User: What is the target?

Advisor: It is a PqqD family protein from Candidatus Portnoybacteria, possibly a single domain of it. The structures and binding outcomes here all come from computation, not measurement.

User: The target sequence is: MEKLNSIYRKNPTVVTKKIGDRIIIVPTQQQTNDFESVFSLNDMAAGIWVMIDGQTPLSTIKERIFQTFDVAPKQAHKDLTDFVLRLKGLNMILLC

The starting design, an 88-residue minibinder, is: QKFIKLDDEDIEELIEAEELLAELIRKLKKDFKEDDEEDRFILRALARAYIKARRLLAKVINRGGKPEDVYFEIDPDGIFFRFRFEEN

Structure prediction before any mutation:
């Protein structure tokens, strides 16, 4: 399980683009992975993605989610940790 | 994440995903910069995902929802598409 004092950075191999109100992320895998993935992030997920910058701990990201979006603190915690775990499992972010 | 047999709810999610991909392609094309490597890369990825989604939908409709070697996810954080290339 991810610790809130952890700091992540974006995997530099992904390509991103904002299209409308979404951020699209396409990993460019250089390993033997035979999957091709396209991710379309909604408002909150896009906000989290922007804050994953190699310098901001998850605890700070969680506080900013709580202050920016109309969600309860327990829901912000769950949404953040679930999303980070997903991104880590997909090799889209890297632990610093 | 695993390949699953699609039910009616999965089919509706796939329809929504196909519609979103079509909309994203349309929006990207409005401001598309043909000499921008990233624009071309993103368009190709969206187009490939869209074609796979359409092909899966066609197979599901024709075969009553039988699964294929294709997998996708939709969740509250966004829509995630992972397509296994049939050649791979």

Where does it sit?

Advisor: Its first two helices cover a largely hydrophobic sheet surface on the target, including Val15, Ile19, Ile24 and Val26. Its second strand pairs with the target's backbone from Glu36 to Ser40, near a target helix bearing Phe83 and Arg86. This design is the initial running best.

User: Is the predicted effect of L28K, E38F, A45S and R84N on affinity positive, negative or null?

Advisor: Strongly negative. The mutant has no reliable pose, so its contacts are unknown. Originally, binder Leu28, Glu38 and Ala45 rest on the target's sheet, and Arg84 forms a salt bridge with target Asp34. Disturbing several supports at once may be too much.

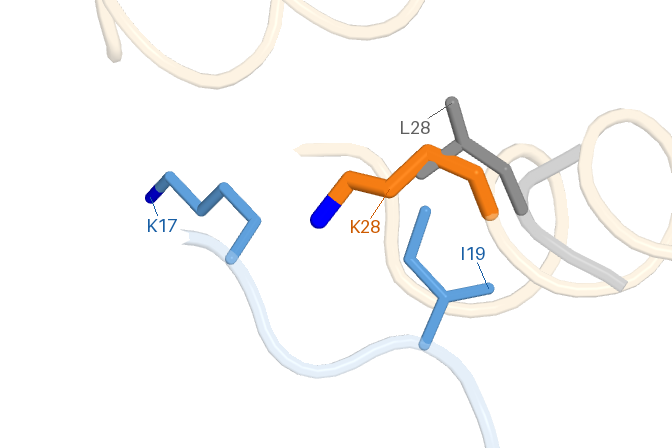
L28K near target Lys17 and Ile19, with the old side chain gray, the new one orange and target residues blue. Throughout, dashed lines are the polar contacts of just the one model drawn; a bond that most other predictions lack is treated as absent in the text.

User: Choose a predicted label for E73Q, I79H, F81T and F83R: beneficial, detrimental or neutral.

Advisor: Neutral. Binder position 73 loses its salt bridge to target Arg86, and positions 79, 81 and 83 lose their backbone hydrogen bonds to the target's strand. The contacts don't explain why this costs so little.

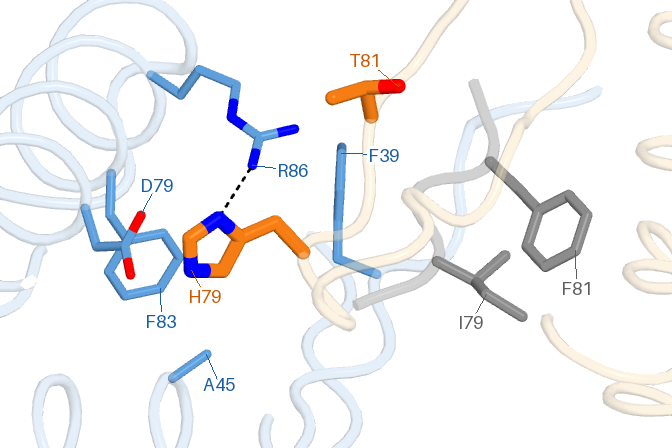
I79H and F81T near target Phe39, Phe83 and Arg86, with the old binder laid onto the new pose.

User: Is the L20I, F41M, E73A, I79Y mutant predicted to outperform the running best?

Advisor: No, it is on par. Binder Ile20 still meets target Arg22, and Tyr79 keeps the backbone bond to Ser40. Met41, in the second helix, holds target Val15 and Thr28 but not Val26. Ala73 gives up the Arg86 salt bridge, which again seems dispensable.

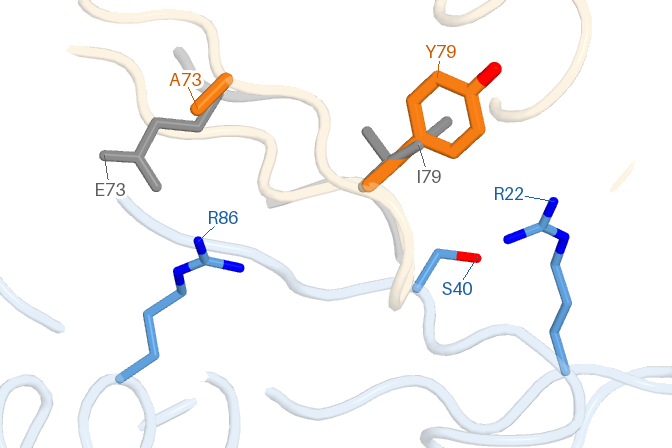
I79Y and E73A with target Arg22, Ser40 and Arg86.

User: After D75Y, P76M, D77E and F85Y, is the binder expected to attach better?

Advisor: No, about as before. Binder Tyr75 leans on target Arg86 in place of a salt bridge. In the loop, Met76 loses contact, while Glu77 hydrogen-bonds to target Asn42 without the former backbone pairing. Position 85 goes from marginal contact to none. This loop appears tolerant.

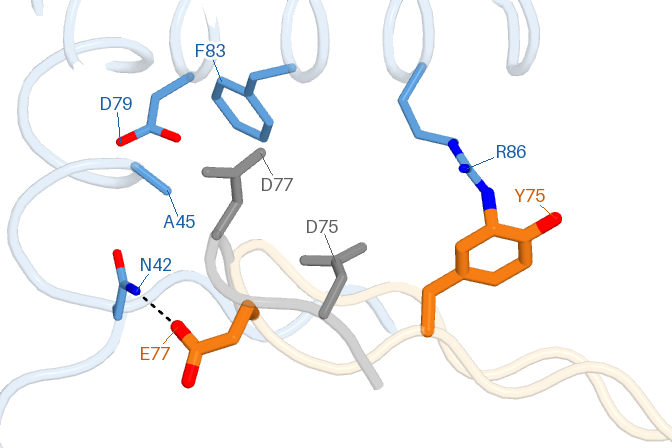
D77E and D75Y near target Asn42, Phe83 and Arg86.

User: Does F80I, F81V, R82K, R84P retain, exceed or fall short of the running best's predicted binding?

Advisor: It retains it. Along the binder's second strand, Ile80 keeps target Phe39 but loses Leu41, and Val81 loses the backbone bond to Val38. Lys82 and Pro84 give up polar links to target Ser37 and Asp34, yet both stay against Phe35. The remaining nonpolar contact may suffice.

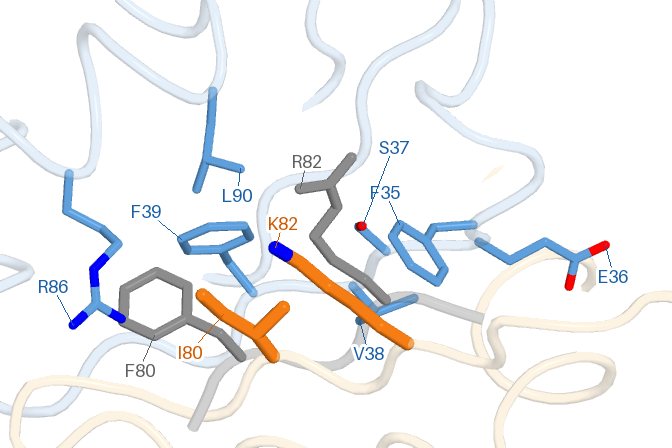
R82K and F80I near target Phe35, Ser37 and Phe39.

User: Is F41H alone predicted to be positive, negative or null for affinity?

Advisor: Negative. Binder His41 touches target Val15, Val26 and Thr28, just as phenylalanine does. Its ring is more polar, though, and probably costs more to strip of water against the valines. That fits the earlier tolerance of nonpolar methionine.

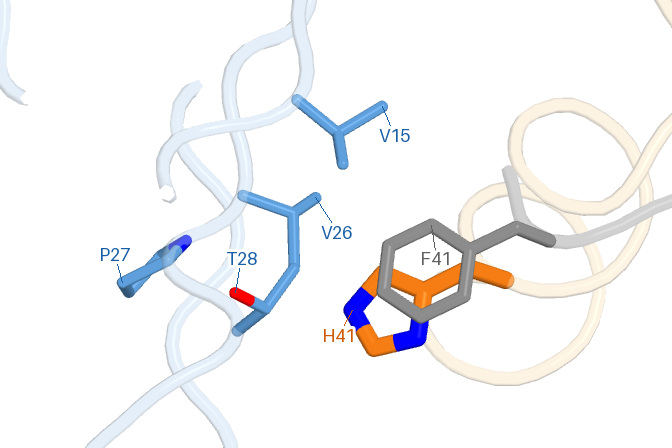
F41H with target Val15, Val26 and Thr28.

User: Which predicted label suits F80W: beneficial, detrimental or neutral?

Advisor: Neutral. The larger ring at binder position 80 stays on target Phe39 and trades Leu41 for Leu90. One hydrophobic contact seems to replace another.

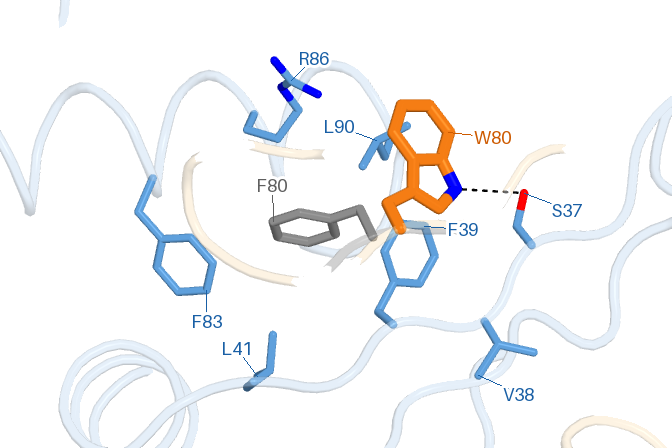
F80W among target Phe39, Leu41 and Leu90.

User: Do the predictions put L28E, E38D, I79L, R84W ahead of the running best?

Advisor: No, they are level. Binder Glu28 adds a salt bridge to target Lys17, while Trp84 loses the one to Asp34 but keeps Phe35. Asp38 still meets target Val15. Leu79 switches its backbone bond from target Ser40 to Asn42 and touches Phe83. Gains and losses may cancel, and the starting design stays.

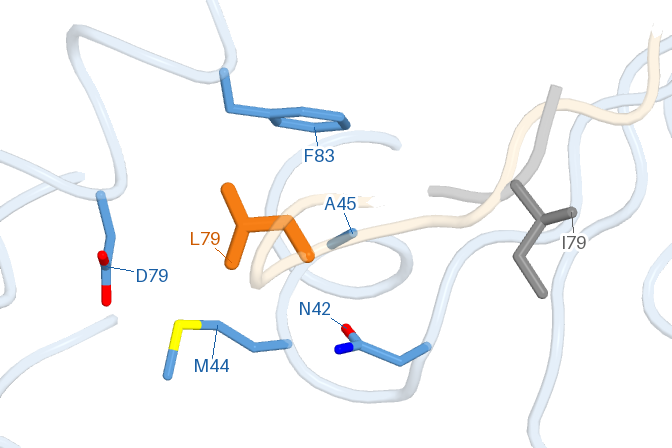
I79L near target Asn42 and Phe83, with the old binder laid onto the new pose.

User: With K27D, D69E, I79G and F80I, is attachment predicted to improve?

Advisor: Yes, and this mutant becomes the running best. The strand pairing slides by two residues: binder Gly79 now bonds to the backbone of target Asn42, binder Phe81 to Ser40, and binder Phe83 to Val38. Ile80 nestles among target Phe39, Leu41, Phe83 and Arg86, while positions 27 and 69 make little or no contact.

Glycine's flexibility may ease the shift, but no mutation is isolated, and F80I also appears in an earlier neutral mutant. All four carry forward.

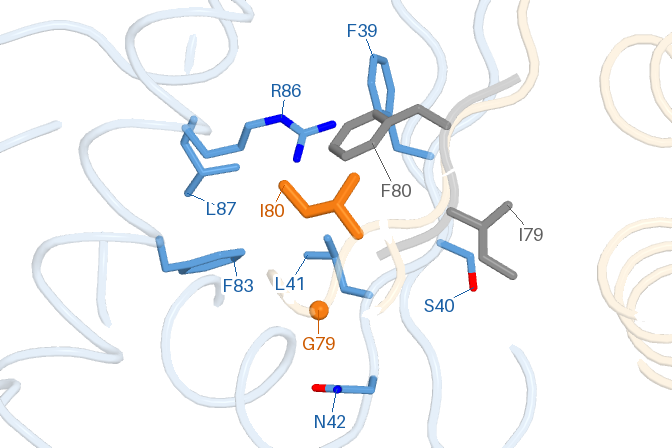
F80I and I79G near target Phe39, Leu41, Asn42 and Phe83, with the old binder laid onto the new pose.

User: Is A45K expected to retain, exceed or fall short of that binding?

Advisor: It falls short. Binder Lys45, in the second helix, keeps alanine's contact with target Val26 and adds a salt bridge to Glu36. However, the binder's backbone bonds to target Asn42 and Ser40 disappear, as does Ile80's contact with Leu41. The long side chain may nudge the binder out of alignment.

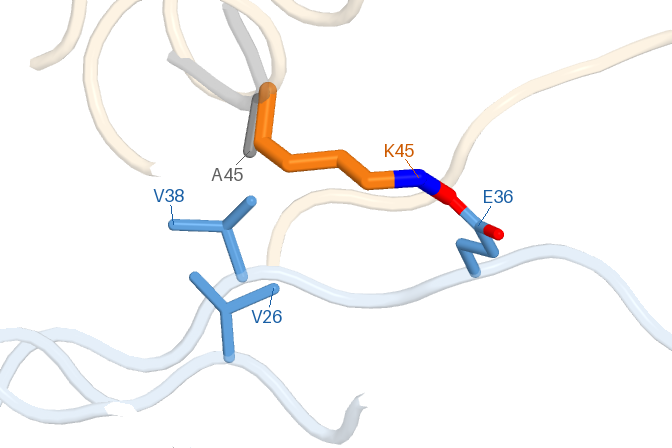
A45K with target Val26, Glu36 and Val38.

User: Is the computed effect of A45F, R48Y, F85L and E86W positive, negative or null?

Advisor: Strongly negative. Binder Phe45 spreads onto target Glu36 and Val38, Tyr48 stays on Glu36, Leu85 remains marginal, and Trp86 loses Phe35. Meanwhile, binder Leu28, Phe41 and Ile42 lose target Lys17, Val15 and Val26, respectively. Bulk at 45 may prop the helices off the sheet, though the other mutations could contribute.

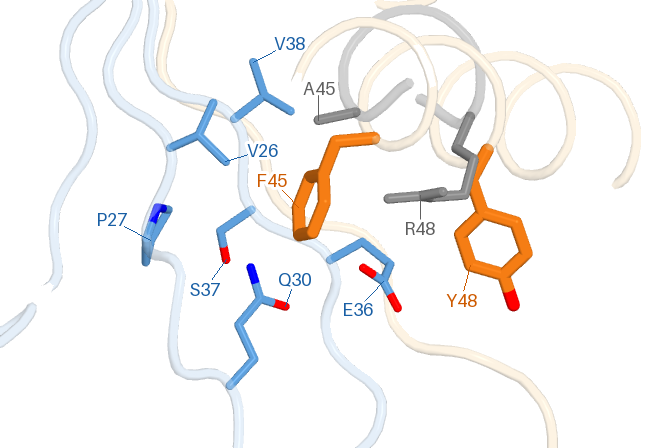
A45F and R48Y near target Val26, Glu36 and Val38.

User: Are L20I, L28Y, L46F and D75E together predicted to be beneficial, detrimental or neutral?

Advisor: Severely detrimental, with no dependable pose. In the running best, binder Leu28 lies on target Lys17 and Ile19, and Leu46 just grazes Ile19, Ile24 and Val38. Aromatic rings might crowd that space. L20I, facing target Arg22, is tolerated in an earlier mutant, and D75E preserves the charge facing Arg86, so both are less obvious suspects.

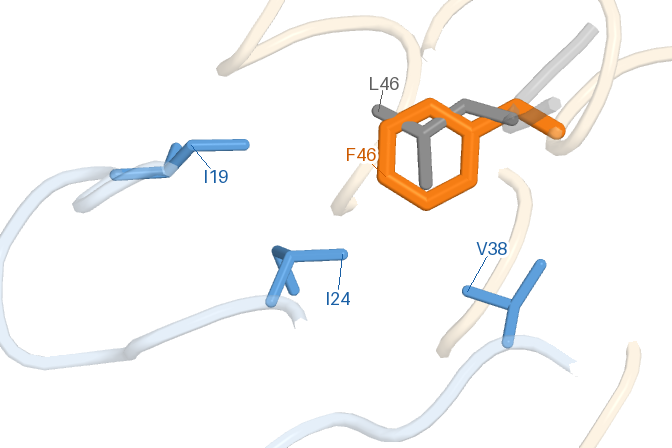
L46F near target Ile19, Ile24 and Val38.

User: Is E38D predicted to outperform the running best?

Advisor: No, it performs comparably. The shorter acid in the binder's second helix still reaches target Val15, so its length seems unimportant. Binder Ile80 loses touch with target Arg86 at no evident cost.

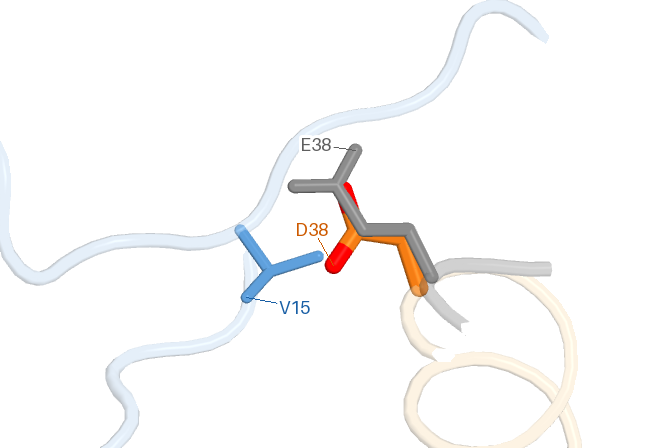
E38D beside target Val15.

User: After A45D, I80A, R82M and E86I, should the modelled binder attach better?

Advisor: No, far less well, and its placement is too uncertain to give contacts. Binder Asp45 would bring a charge against target Val26, and Ala80 would remove most of a hydrophobic anchor. Either could matter, as could altering binder Arg82 and Glu86, which rest on target Phe39 and Phe35.

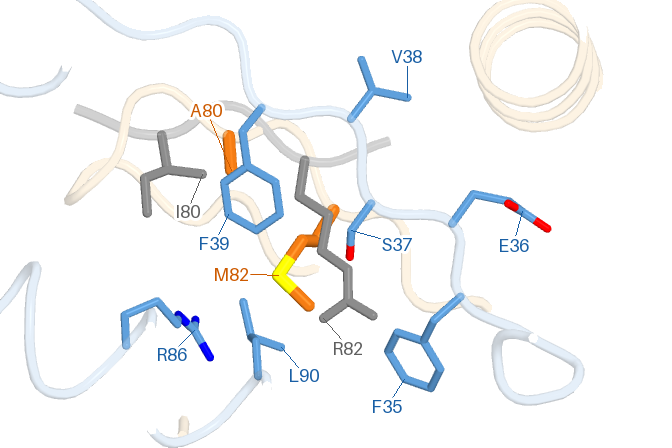
I80A and R82M near target Phe35, Phe39 and Arg86.

User: Does A45K, F81V, R82K, E86P retain, exceed or fall short of the running best's predicted binding?

Advisor: It falls far short. Binder Lys45 again pairs with target Glu36, and Lys82 keeps Phe39, but Val81 loses the backbone bond to Ser40 and Pro86 leaves Phe35. A45K is unfavorable alone, and proline, a poor strand former, may compound the damage.

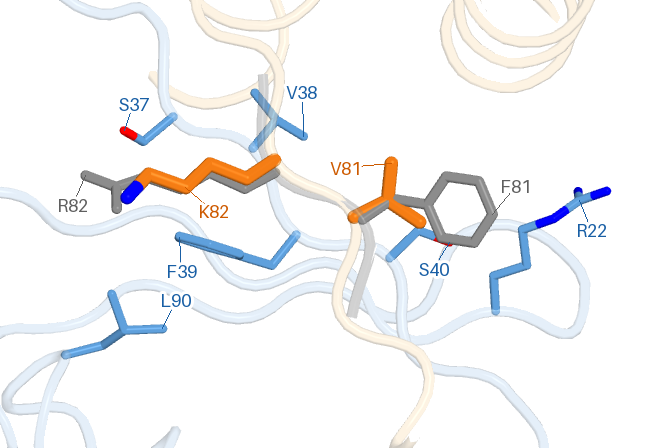
R82K and F81V near target Val38, Phe39 and Ser40.

User: Is the predicted effect of E87K on affinity positive, negative or null?

Advisor: Positive, so it carries forward into the running best. Near the binder's C-terminus, Glu87 has no stable contact. Lys87 bonds backbone to backbone with target Asp34 and lies against Asp34, Phe35 and Glu36. Binder Tyr71, Arg82 and Phe85 also gain contacts, although Glu73 loses its bridge to target Arg86.

Replacing a negative charge with a positive one near two acids probably lets the strand's end settle, even without a salt bridge.

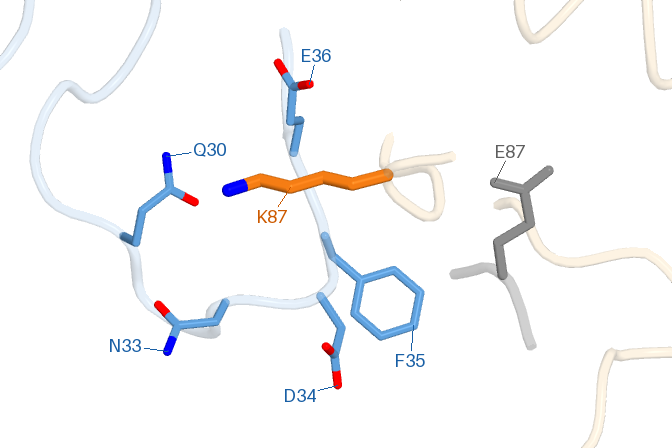
E87K near target Asp34, Phe35 and Glu36, with the old binder laid onto the new pose.

User: Choose a predicted label for I42L, Y71F, R82K and R84I: beneficial, detrimental or neutral.

Advisor: Highly detrimental. Binder Leu42, in the second helix, loses target Ile24. Phe71 and Ile84 come off target Phe35, and Lys82 gives up Ser37 and Phe39. These substitutions look mostly conservative, yet together they seem to loosen both the helix and the strand.

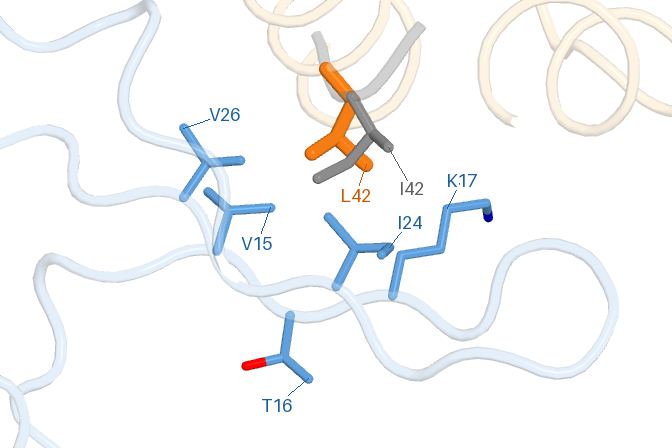
I42L with target Val15, Lys17, Ile24 and Val26.

User: Would F41D, Y71F, R82K, E86P outperform the running best in the predictions?

Advisor: No, it underperforms by a wide margin. Binder Asp41 largely abandons the target patch of Val15, Val26 and Thr28, echoing the poor result with polar histidine. Phe71 holds target Phe35 this time, but Pro86 hardly reaches it, and Lys82 loses Ser37. The blame cannot be divided.

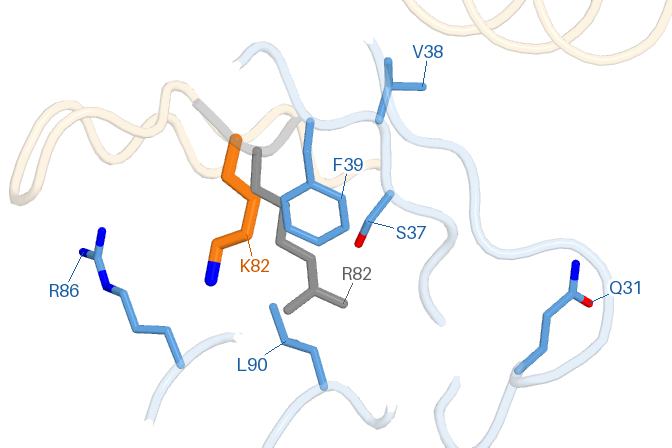
R82K near target Ser37 and Phe39.

User: With D75E, I80F, R82K and F83L, is the binder expected to attach better?

Advisor: No, much less well. Binder Glu75 keeps the salt bridge to target Arg86, Leu83 keeps the backbone bond to Val38, and Phe80 even adds Phe39 and Leu90. Lys82 loses its hydrogen bond to target Ser37, but the contacts don't explain so large a drop.

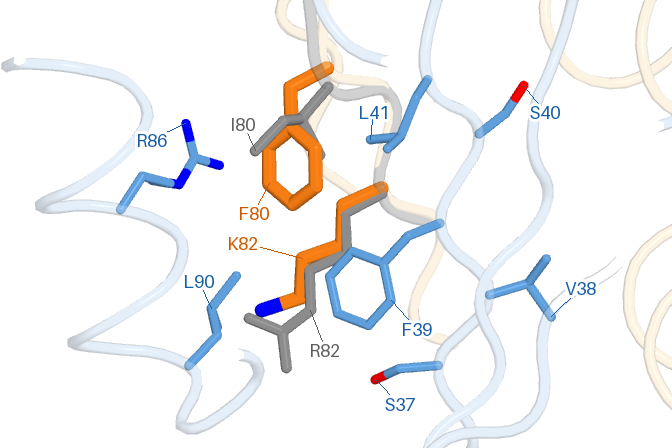
I80F and R82K near target Ser37, Phe39, Leu41 and Leu90.

User: Which design comes out best overall?

Advisor: The one carrying K27D, D69E, I79G, F80I and E87K. It is predicted to bind far better than the start, with a confidently modelled interface.

Its sequence is: QKFIKLDDEDIEELIEAEELLAELIRDLKKDFKEDDEEDRFILRALARAYIKARRLLAKVINRGGKPEEVYFEIDPDGGIFRFRFEKN

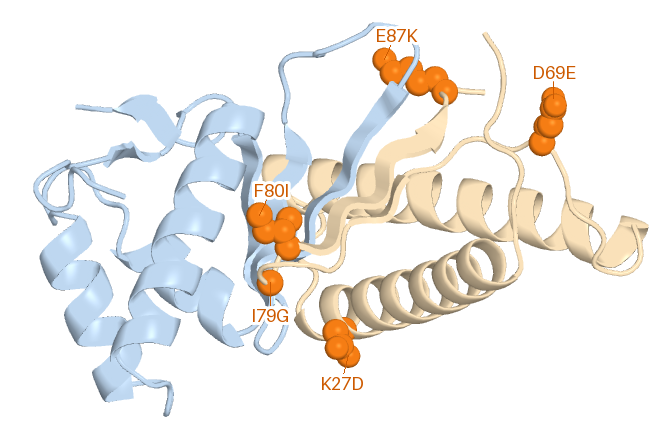
The final complex, with the target pale blue, the binder pale orange and side chains that differ from the start as orange spheres.

User: What does this target want from a binder?

Advisor: The predictions favor extended backbone pairing, with binder positions 79, 81, 83, 85 and 87 meeting target Asn42, Ser40, Val38, Glu36 and Asp34. Lysine suits position 87, beside the target's acids. Gly79 with a hydrophobic Ile80 suits the other end, though their gain comes only as part of a group. Arg82 looks worth keeping, since every mutant replacing it in the shifted pairing fares far worse, always alongside other mutations.

On the binder's helices, they favor nonpolar Leu24, Phe41 and Ile42 over the target's hydrophobic sheet, and a small alanine at 45 against Val26. The acid at 38 can be either length, and Glu73's salt bridge appears optional.

They argue against polar residues at binder position 41, long or charged ones at 45 and, more tentatively, proline at 86. An added salt bridge is not predicted to help when it comes at the expense of the strand pairing.